The starting design is a 90-residue minibinder that lays its third and fourth helices along a helical stretch of its target, a TFIIB-type domain-containing protein from Verrucomicrobiota.

Target sequence: MPSAVVSDLFFQCEHCGTSLVVDRVAAGMALACQSCGADVTVPQAKEDLAIASGVSPSSTERKSELQRHLKENESQRTEITGYINQLTIQLHRWQLRLQTLTERRTELSAELASLSGET

Starting binder sequence: SSPMSLEEILEMLRAEPDSEAGKRRIIKALIDFLEANDASFSPRAKRKAKLIKKYLRDEAEILPTANEGQKRLMAEVIEEMIEDMKELLA

Predicted complex (target, then binder):
């Protein structure tokens, strides 16, 4: 599932409550809701409002977003490493058991052949 | 000096089931046991011993990233290896 593009703006239609996704450059523009057809005004992003005031909160929001993504990446790598570790340990178990059975098959086949040759 | 017996190694494994350092000592002791007894093994037993040593070394590499559940699973599989190793001597 692809994530929304970082430049997208999410908001709710005031008339029907439908979730809308638009490009951030559309902030402050009027558009028609795809669901109900009502005119809605795209809200100003908080970072756009802060830029207008001479403060740059978008770098703080961007930093927090990146830290969140890095934490999720670490969590996913740890989870996958755990699956690999578990599969590797189980693979060793089953490969040793298979080796034992393969050797037993060879012994049984040789004994069967010996007994068949004696009759 | 002489390697530990399989019974002594199994007792160590059961006494410290969650210790990473303990598992490293167990793995080394089992590899030492296999190497000390190699001359006594039949050709079939030598092949099985080689596989067990390879897997023990691979599991030592897993140990720094293993969680508690994986350490318990590792201990279970090492006990099964010890039982296989008893049969190499029989």
């Amino acid at each position: 599932m692809p994530s929304a593009v970082v430049s997208d703006l999410f908001f709710q239609c005031e008339h029907c409550g439908t979730s809308l996704v638009v490009d951030r450059v559309a902030a402050g523009m009027a558009l028609a809701c795809q669901s109900c057809g009502a005119d809605v005004t795209v809200p100003q992003a908080k970072e756009d409002l802060a830029i207008a005031s001479g403060v740059s909160p978008s770098s703080t929001e961007r930093k927090s977003e990146l830290q969140r993504h890095l934490k999720e990446n670490e969590s996913q790598r740890t989870e996958i490493t755990g699956y690999i570790n578990q599969l590797t340990i189980q693979l060793h178990r089953w490969q040793l058991r298979l080796q034992t059975l393969t050797e037993r098959r060879t012994e049984l086949s040789a004994e069967l052949a010996s007994l068949s040759g004696e009759t | 000096s002489s390697p530990m017996s399989l019974e002594e190694i199994l007792e160590m494994l059961r006494a410290e089931p969650d210790s990473e350092a303990g598992k490293r000592r167990i793995i080394k002791a089992l590899i030492d046991f296999l190497e000390a007894n190699d001359a006594s093994f039949s050709p079939r037993a030598k092949r099985k011993a080689k596989l067990i040593k390879k897997y023990l070394r691979d599991e030592a590499e897993i140990l720094p990233t293993a969680n508690e559940g994986q350490k318990r699973l590792m201990a279970e599989v090492i006990e099964e290896m010890i039982e296989d190793m008893k049969e190499l001597l029989a």

All structures and binding effects described here are predicted by computation, and none has been measured.

Binder helix 3 runs from R44, which pairs with target E107, past Y55 and E59 at target H92, to T65 at target T81 and N85. On helix 4, Q70 hydrogen bonds to target G82 and N85, while L73, M74 and V77 gather around target I89. Farther along, binder E76 and E80 form salt bridges with target R93, and E80 also reaches target R97. This design is the first lead, and each mutant alters the binder of the current lead and is compared with it.

## Mutant 1

What does G69E+Q70N, on helix 4, do to the starting design?

The pair is predicted to be advantageous, and this mutant becomes the current lead. G69 had no lasting contact, whereas E69 rests against target Q86 and hydrogen bonds to it. The shorter amide of N70 keeps the bonds to target N85 and the G82 backbone and also reaches Q86. A richer polar network plausibly explains the gain, though neither replacement can be credited alone.

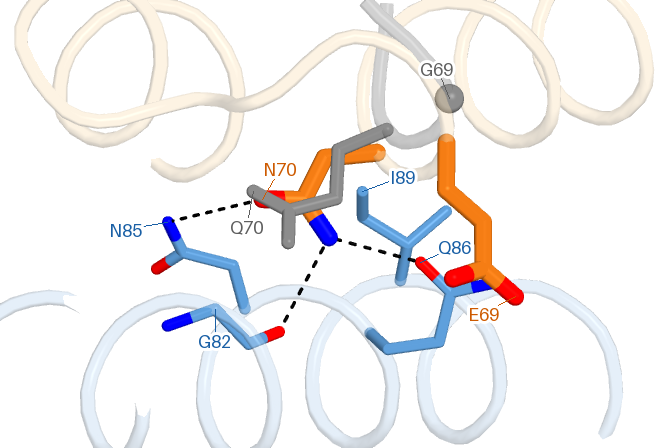
G69E and Q70N are shown with old side chains in gray, new ones in orange, and target G82, N85, Q86 and I89 in blue. Here and below, any dashes link polar atoms that lie close in one sampled model; the text follows the consensus of the predictions, so the two can differ.

## Mutant 2

How does helix 3 take K48T+D58L?

The change is predicted to be tolerated, with no real difference, so the lead stays. K48 lay against target L96 and Q99 and hydrogen bonded to T100, but the short threonine only grazes that patch. Meanwhile L58 settles against target H92, and binder R47 gains a salt bridge to target E103, which may offset the loss.

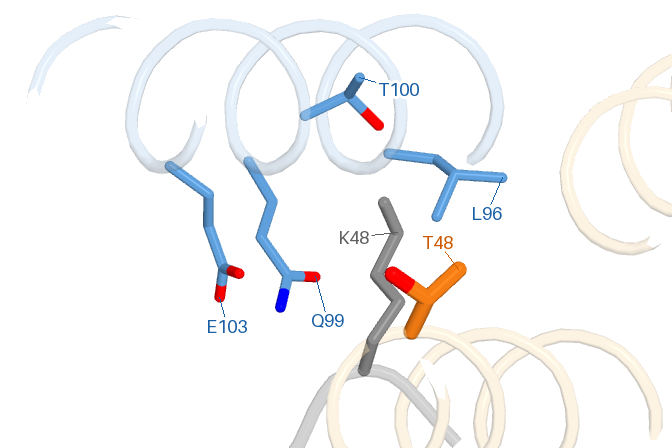
K48T is shown with target L96, Q99, T100 and E103.

## Mutant 3

What follows from I62V+M74E, with a replacement on each interface helix?

This is predicted to be severely damaging, and the binder can no longer be placed reliably on the target. I62 had leaned on target N85 and T88, and M74 on target I89. A carboxylate beside that hydrophobic isoleucine is a likely problem, although trimming position 62 may contribute.

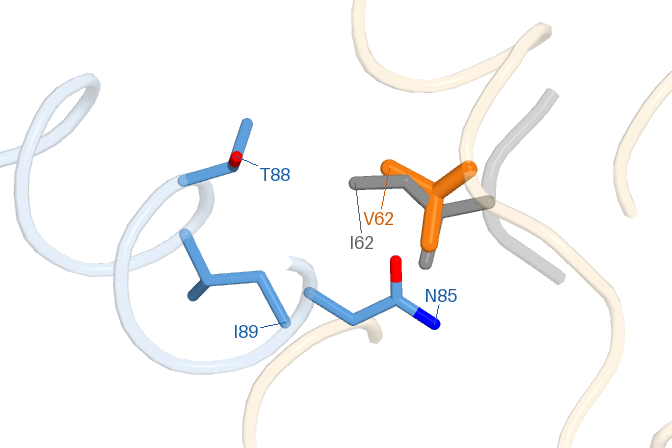
I62V appears beside target N85, T88 and I89.

## Mutant 4

Does P3S+E59Y alter the design's prospects?

It is predicted to be tolerated, with no gain, and is not kept. Loop position 3 makes no stable contact either way. Y59 does what the glutamate did, lying against target I89 and H92 and hydrogen bonding to the histidine, so this site appears to have room for an aromatic ring.

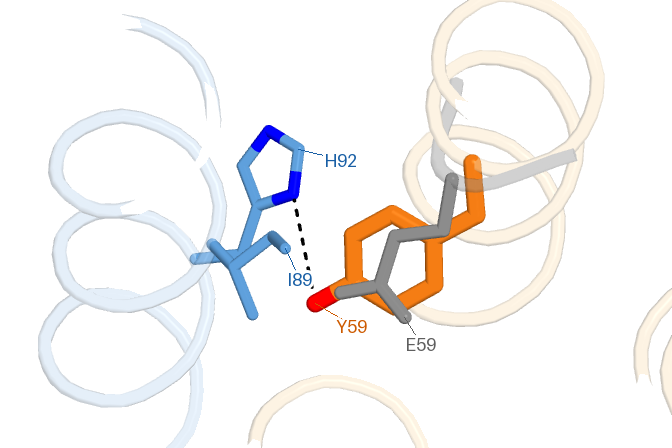
E59Y is drawn with target I89 and H92.

## Mutant 5

What happens when E59S+M74W shrinks one side chain and enlarges another?

The combination is predicted to be severely damaging. No dependable bound arrangement emerges, so there are no new contacts to read. Serine may be too short to take over from E59 at target H92, and a rigid indole may not fit where flexible methionine met target I89.

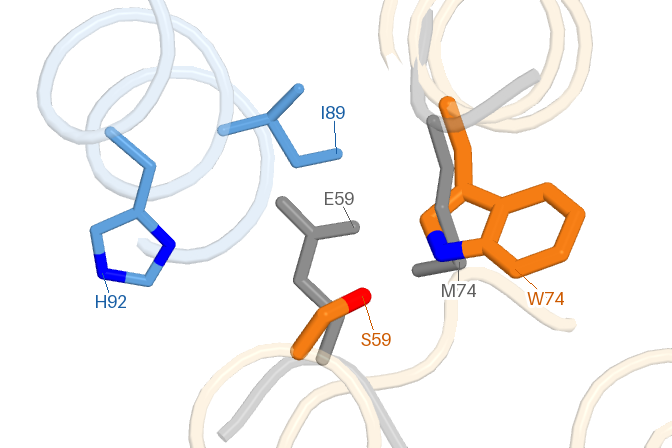
E59S and M74W are shown with target I89 and H92.

## Mutant 6

How does Y55T+E80W compare with the current lead?

It is predicted to be damaging. Y55 covered target H92, Q95 and L96 and hydrogen bonded to Q95, while threonine reaches only H92. W80 lies against target R93 and R97 but cannot make the glutamate's salt bridges with them. Either loss could account for the decline.

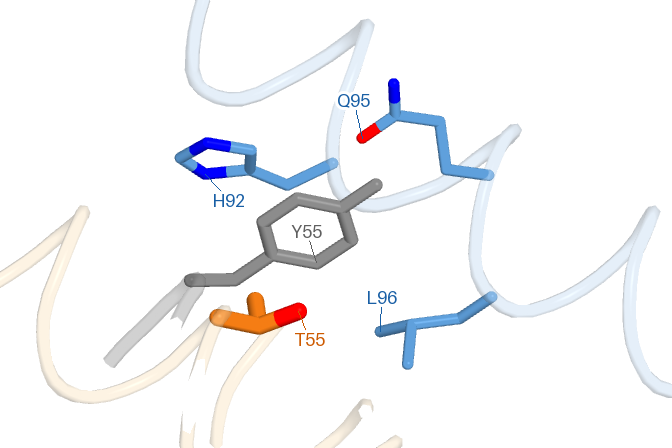
Y55T appears with target H92, Q95 and L96.

## Mutant 7

What is the effect of K23L+E59R?

The effect is predicted to be damaging. Position 23, on helix 2, stays out of the interface, which directs suspicion to R59. The arginine bonds to the backbone of target I89 but gives up the glutamate's close fit against I89 and H92, along with its hydrogen bond to H92.

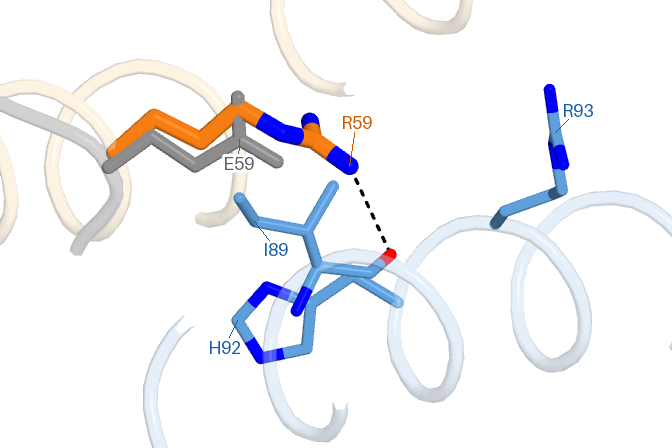
E59R is shown near target I89, H92 and R93.

## Mutant 8

How does the binder fare with the serines of I62S+L73S?

They are predicted to be severely damaging, leaving no trustworthy model of the complex. I62 had rested on target N85 and T88, and L73 had spanned target Q86, I89 and Q90. Small polar side chains probably leave too little nonpolar surface to seat the helices here.

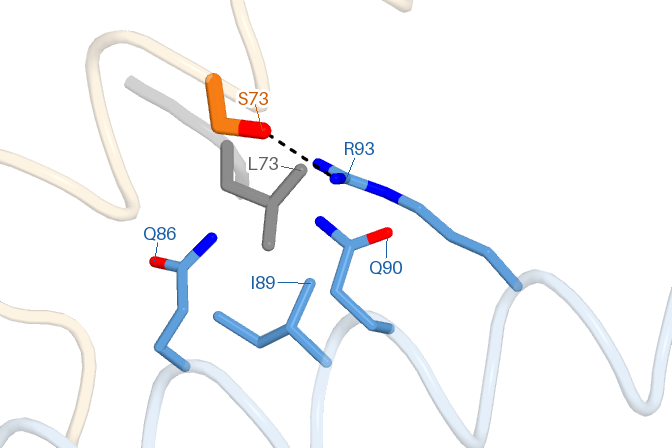
L73S is drawn with target Q86, I89, Q90 and R93.

## Mutant 9

What comes of R44E+Y55T, which includes a charge reversal?

This mutant is predicted to be tolerated, and the lead is unchanged. E44 loses the salt bridge to target E107 and only brushes E103, while T55 again touches just target H92. The contacts do not explain why these losses cost so little. The result does suggest that E80W was the larger burden in mutant 6.

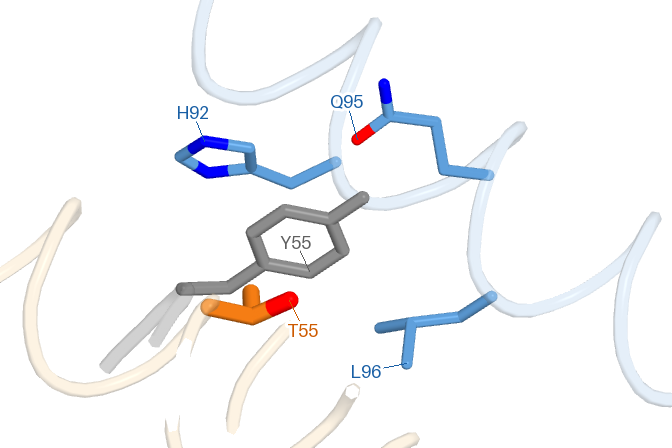
Y55T is shown beside target H92, Q95 and L96.

## Mutant 10

Where does K48R+N70Q, which restores the original glutamine, leave the design?

The pair is predicted to be damaging. R48 hydrogen bonds to target Q99 and T100 and gains a salt bridge to E103, but leaves L96. Q70 lacks the asparagine's bond to target Q86, and binder E69 no longer rests on that residue. The losses at Q86 may outweigh the new charge pair, though R48 could share the blame.

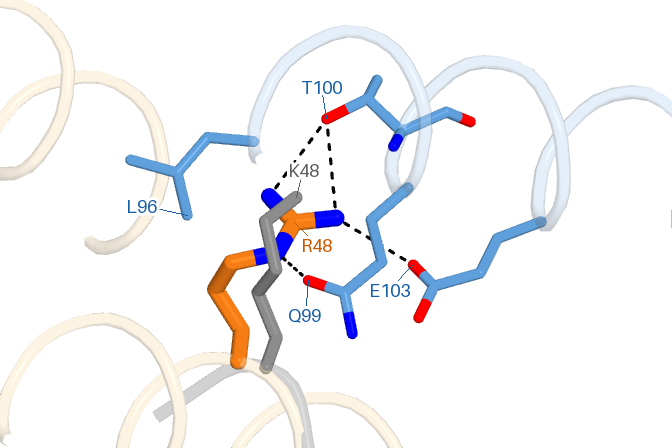
K48R appears with target L96, Q99, T100 and E103.

## Mutant 11

What if E59L+E76W exchanges glutamates for hydrophobic residues?

The exchange is predicted to be damaging. L59 keeps target I89 but loses H92, and W76 merely skims target R93, with which E76 formed a salt bridge. Binder E80 also parts from target R97, and binder L51 and M81 from target L96. Binder D58 picks up a hydrogen bond to target H92, apparently without making up the difference.

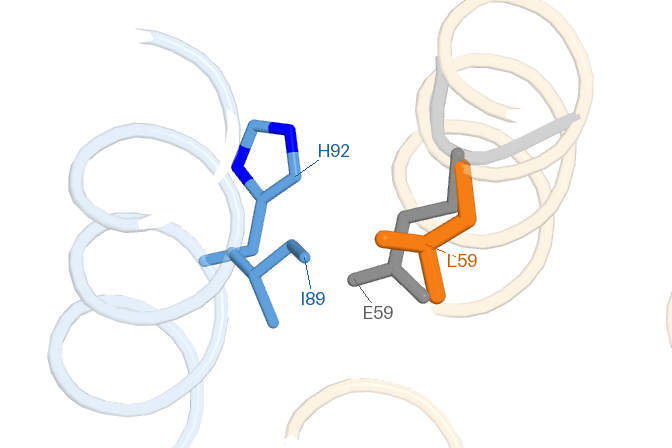
E59L is shown with target I89 and H92.

## Mutant 12

Does A21R+K48L make a difference?

It is predicted to be tolerated, about level with the current lead, and is not carried forward. Position 21 has no settled contact before or after. L48 loses the hydrogen bond to target T100 and makes only glancing contact. As in mutant 2, binder R47 pairs with target E103, possibly compensating.

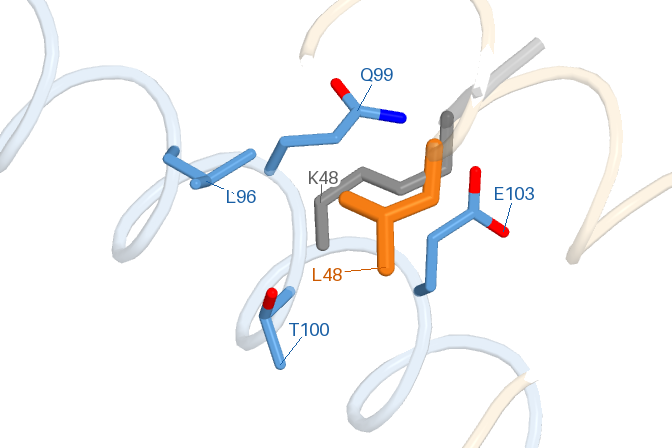
K48L is drawn with target L96, Q99, T100 and E103.

## Mutant 13

How does helix 4 respond to the aromatic rings of N70Y+L73F?

Together they are predicted to be severely damaging, and the binder's position becomes uncertain. N70 had hydrogen bonded to target G82, N85 and Q86, with L73 fitted against target Q86, I89 and Q90. The rings may crowd this closely matched region, but their separate effects are unknown.

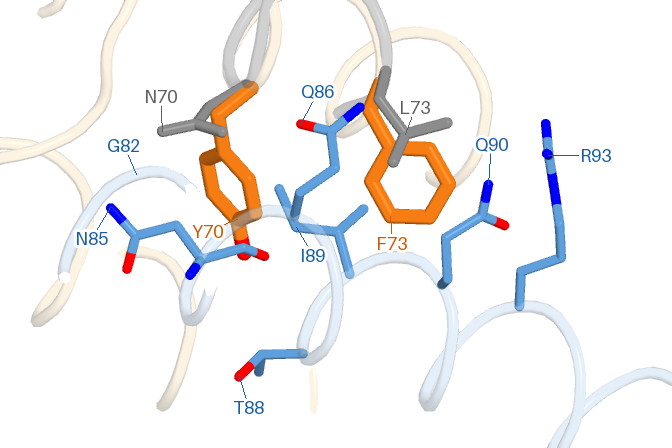
N70Y and L73F are laid onto the earlier design's pose, with target G82, N85, Q86, T88, I89, Q90 and R93.

## Mutant 14

What do the neighboring replacements D58E+E59W bring?

They are predicted to be advantageous, and both join G69E+Q70N in the current lead. The longer E58 lies against target H92, which aspartate hardly reached. W59 preserves contact with target I89 and H92, including the hydrogen bond to H92. Elsewhere, binder R47 engages target Q99 and E103, although binder V77 leaves target I89. Similar R47 contacts brought no gain in mutant 4, so fuller enclosure of the histidine by the pair is a plausible explanation.

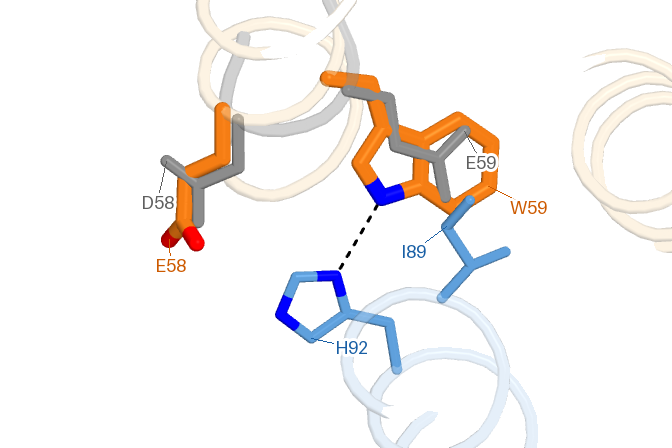
D58E and E59W are shown with target I89 and H92.

## Mutant 15

How does Y55R+M74W affect the new lead?

It is predicted to be severely damaging. R55 hydrogen bonds to target H92 and Q95 but lacks the tyrosine's contact with L96. W74 loses the methionine's hold on target I89 and finds no other lasting partner, and binder R47 loses its bonds to target Q99 and E103. This echoes mutants 3 and 5, implicating position 74 without isolating it.

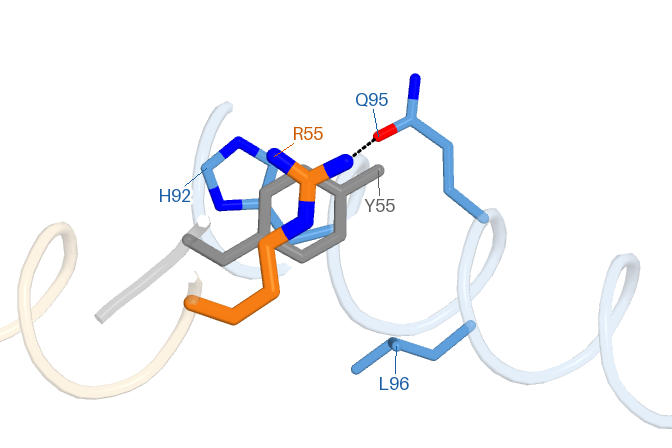
Y55R appears beside target H92, Q95 and L96.

## Mutant 16

What happens when K48L+L51R moves a positive charge one helical turn along?

The move is predicted to be tolerated, without displacing the lead. L48 gives up hydrogen bonds to target Q99, T100 and the L96 backbone. R51 stays against target L96, as leucine did, and bonds to Q99, while binder I52 also meets L96. These gains and losses seem to balance.

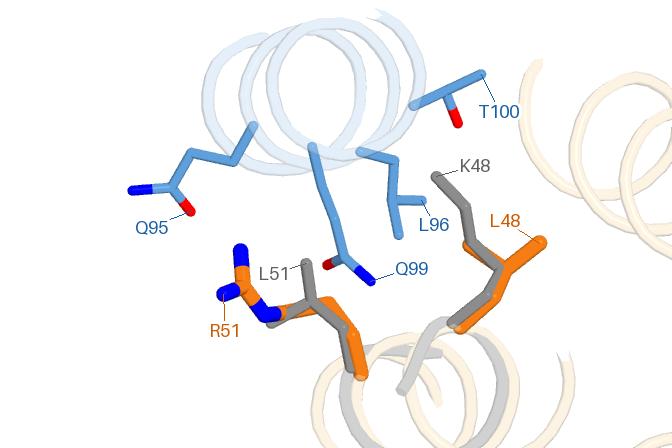
K48L and L51R are drawn with target Q95, L96, Q99 and T100.

## Mutant 17

How does the same arginine do in L51R+P64K?

This pair is predicted to be tolerated, leaving the current lead in place. R51 lies along target L96 and Q99, its long aliphatic stem presumably standing in for leucine. Neither proline nor lysine at position 64 makes a persistent contact here.

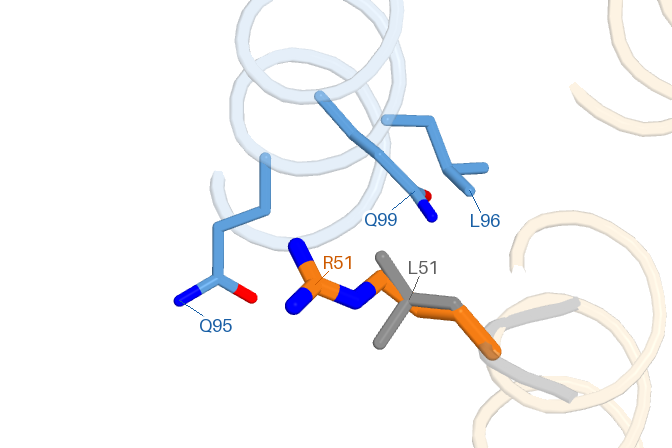
L51R is shown with target Q95, L96 and Q99.

## Mutant 18

What results from L73V+E76R on helix 4?

The result is predicted to be damaging. The smaller V73 retains target Q86 and I89 but no longer reaches Q90. R76 puts a positive charge beside target R93 where there had been a salt bridge, and binder E80 loses its pairing with target R97. Repulsion and reduced coverage may both contribute.

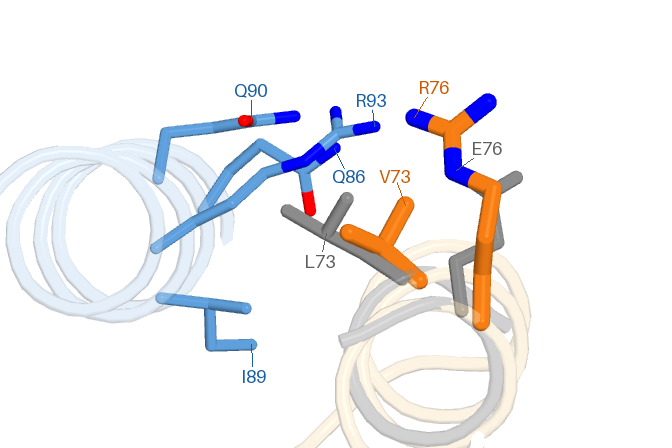
L73V and E76R appear with target Q86, I89, Q90 and R93.

## Mutant 19

How do the smaller side chains of R44T+W59L perform?

They are predicted to be damaging. T44 still touches target E103 but forfeits the salt bridge to E107. L59 remains against target I89 and H92 without the hydrogen bond, and binder R47 loses its bonds to target Q99 and E103. Since mutant 9 tolerated losing R44, position 59 is the likelier cause.

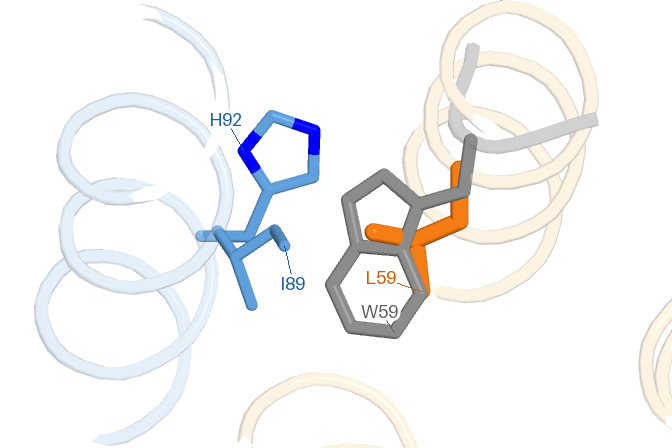
W59L is drawn with target I89 and H92.

## The final design and what the target favors

The best design overall is mutant 14, which carries D58E+E59W+G69E+Q70N. Relative to the start, this set is predicted to be strongly advantageous, and its interface is modelled with confidence.

Final binder sequence: SSPMSLEEILEMLRAEPDSEAGKRRIIKALIDFLEANDASFSPRAKRKAKLIKKYLREWAEILPTANEENKRLMAEVIEEMIEDMKELLA

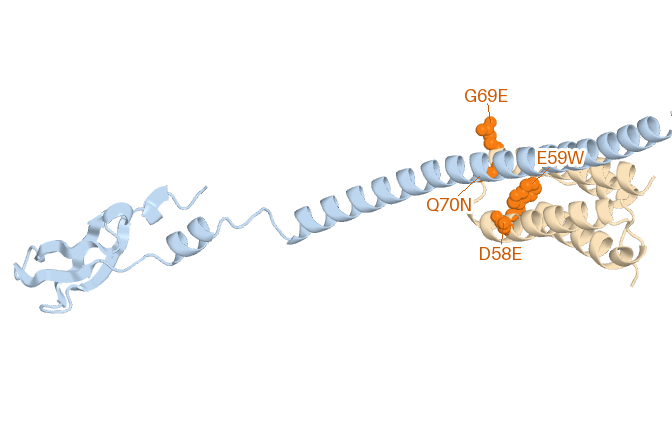
The whole final complex is shown with the target in pale blue, the binder in pale orange, and side chains that differ from the start as orange spheres.

The predictions favor medium-sized hydrophobic side chains around target I89, supplied by binder I62, L73 and M74. Every severely damaging mutant alters at least one of these, though always as part of a paired change. Beside them, the favored design has a compact amide, N70, hydrogen bonding to target G82, N85 and Q86. E69 arrives with it but has no stable contact in the final model.

At target H92, the predictions favor a residue at binder position 59 that offers both close contact and a hydrogen bond. Glutamate, tyrosine and tryptophan all do so, and W59 together with E58 fares best. Opposite target R93 and R97, acidic side chains at binder positions 76 and 80 are preferred. Binder positions 44, 48 and 51 appear more forgiving, and position 55 accepts threonine in one pairing.

The changes to avoid, as far as paired replacements can show, are serines at 62 and 73, aromatic rings at 70 and 73 together, glutamate or tryptophan at 74, a residue at 59 that loses the bond to target H92, and removal of the negative charges facing the target's arginines.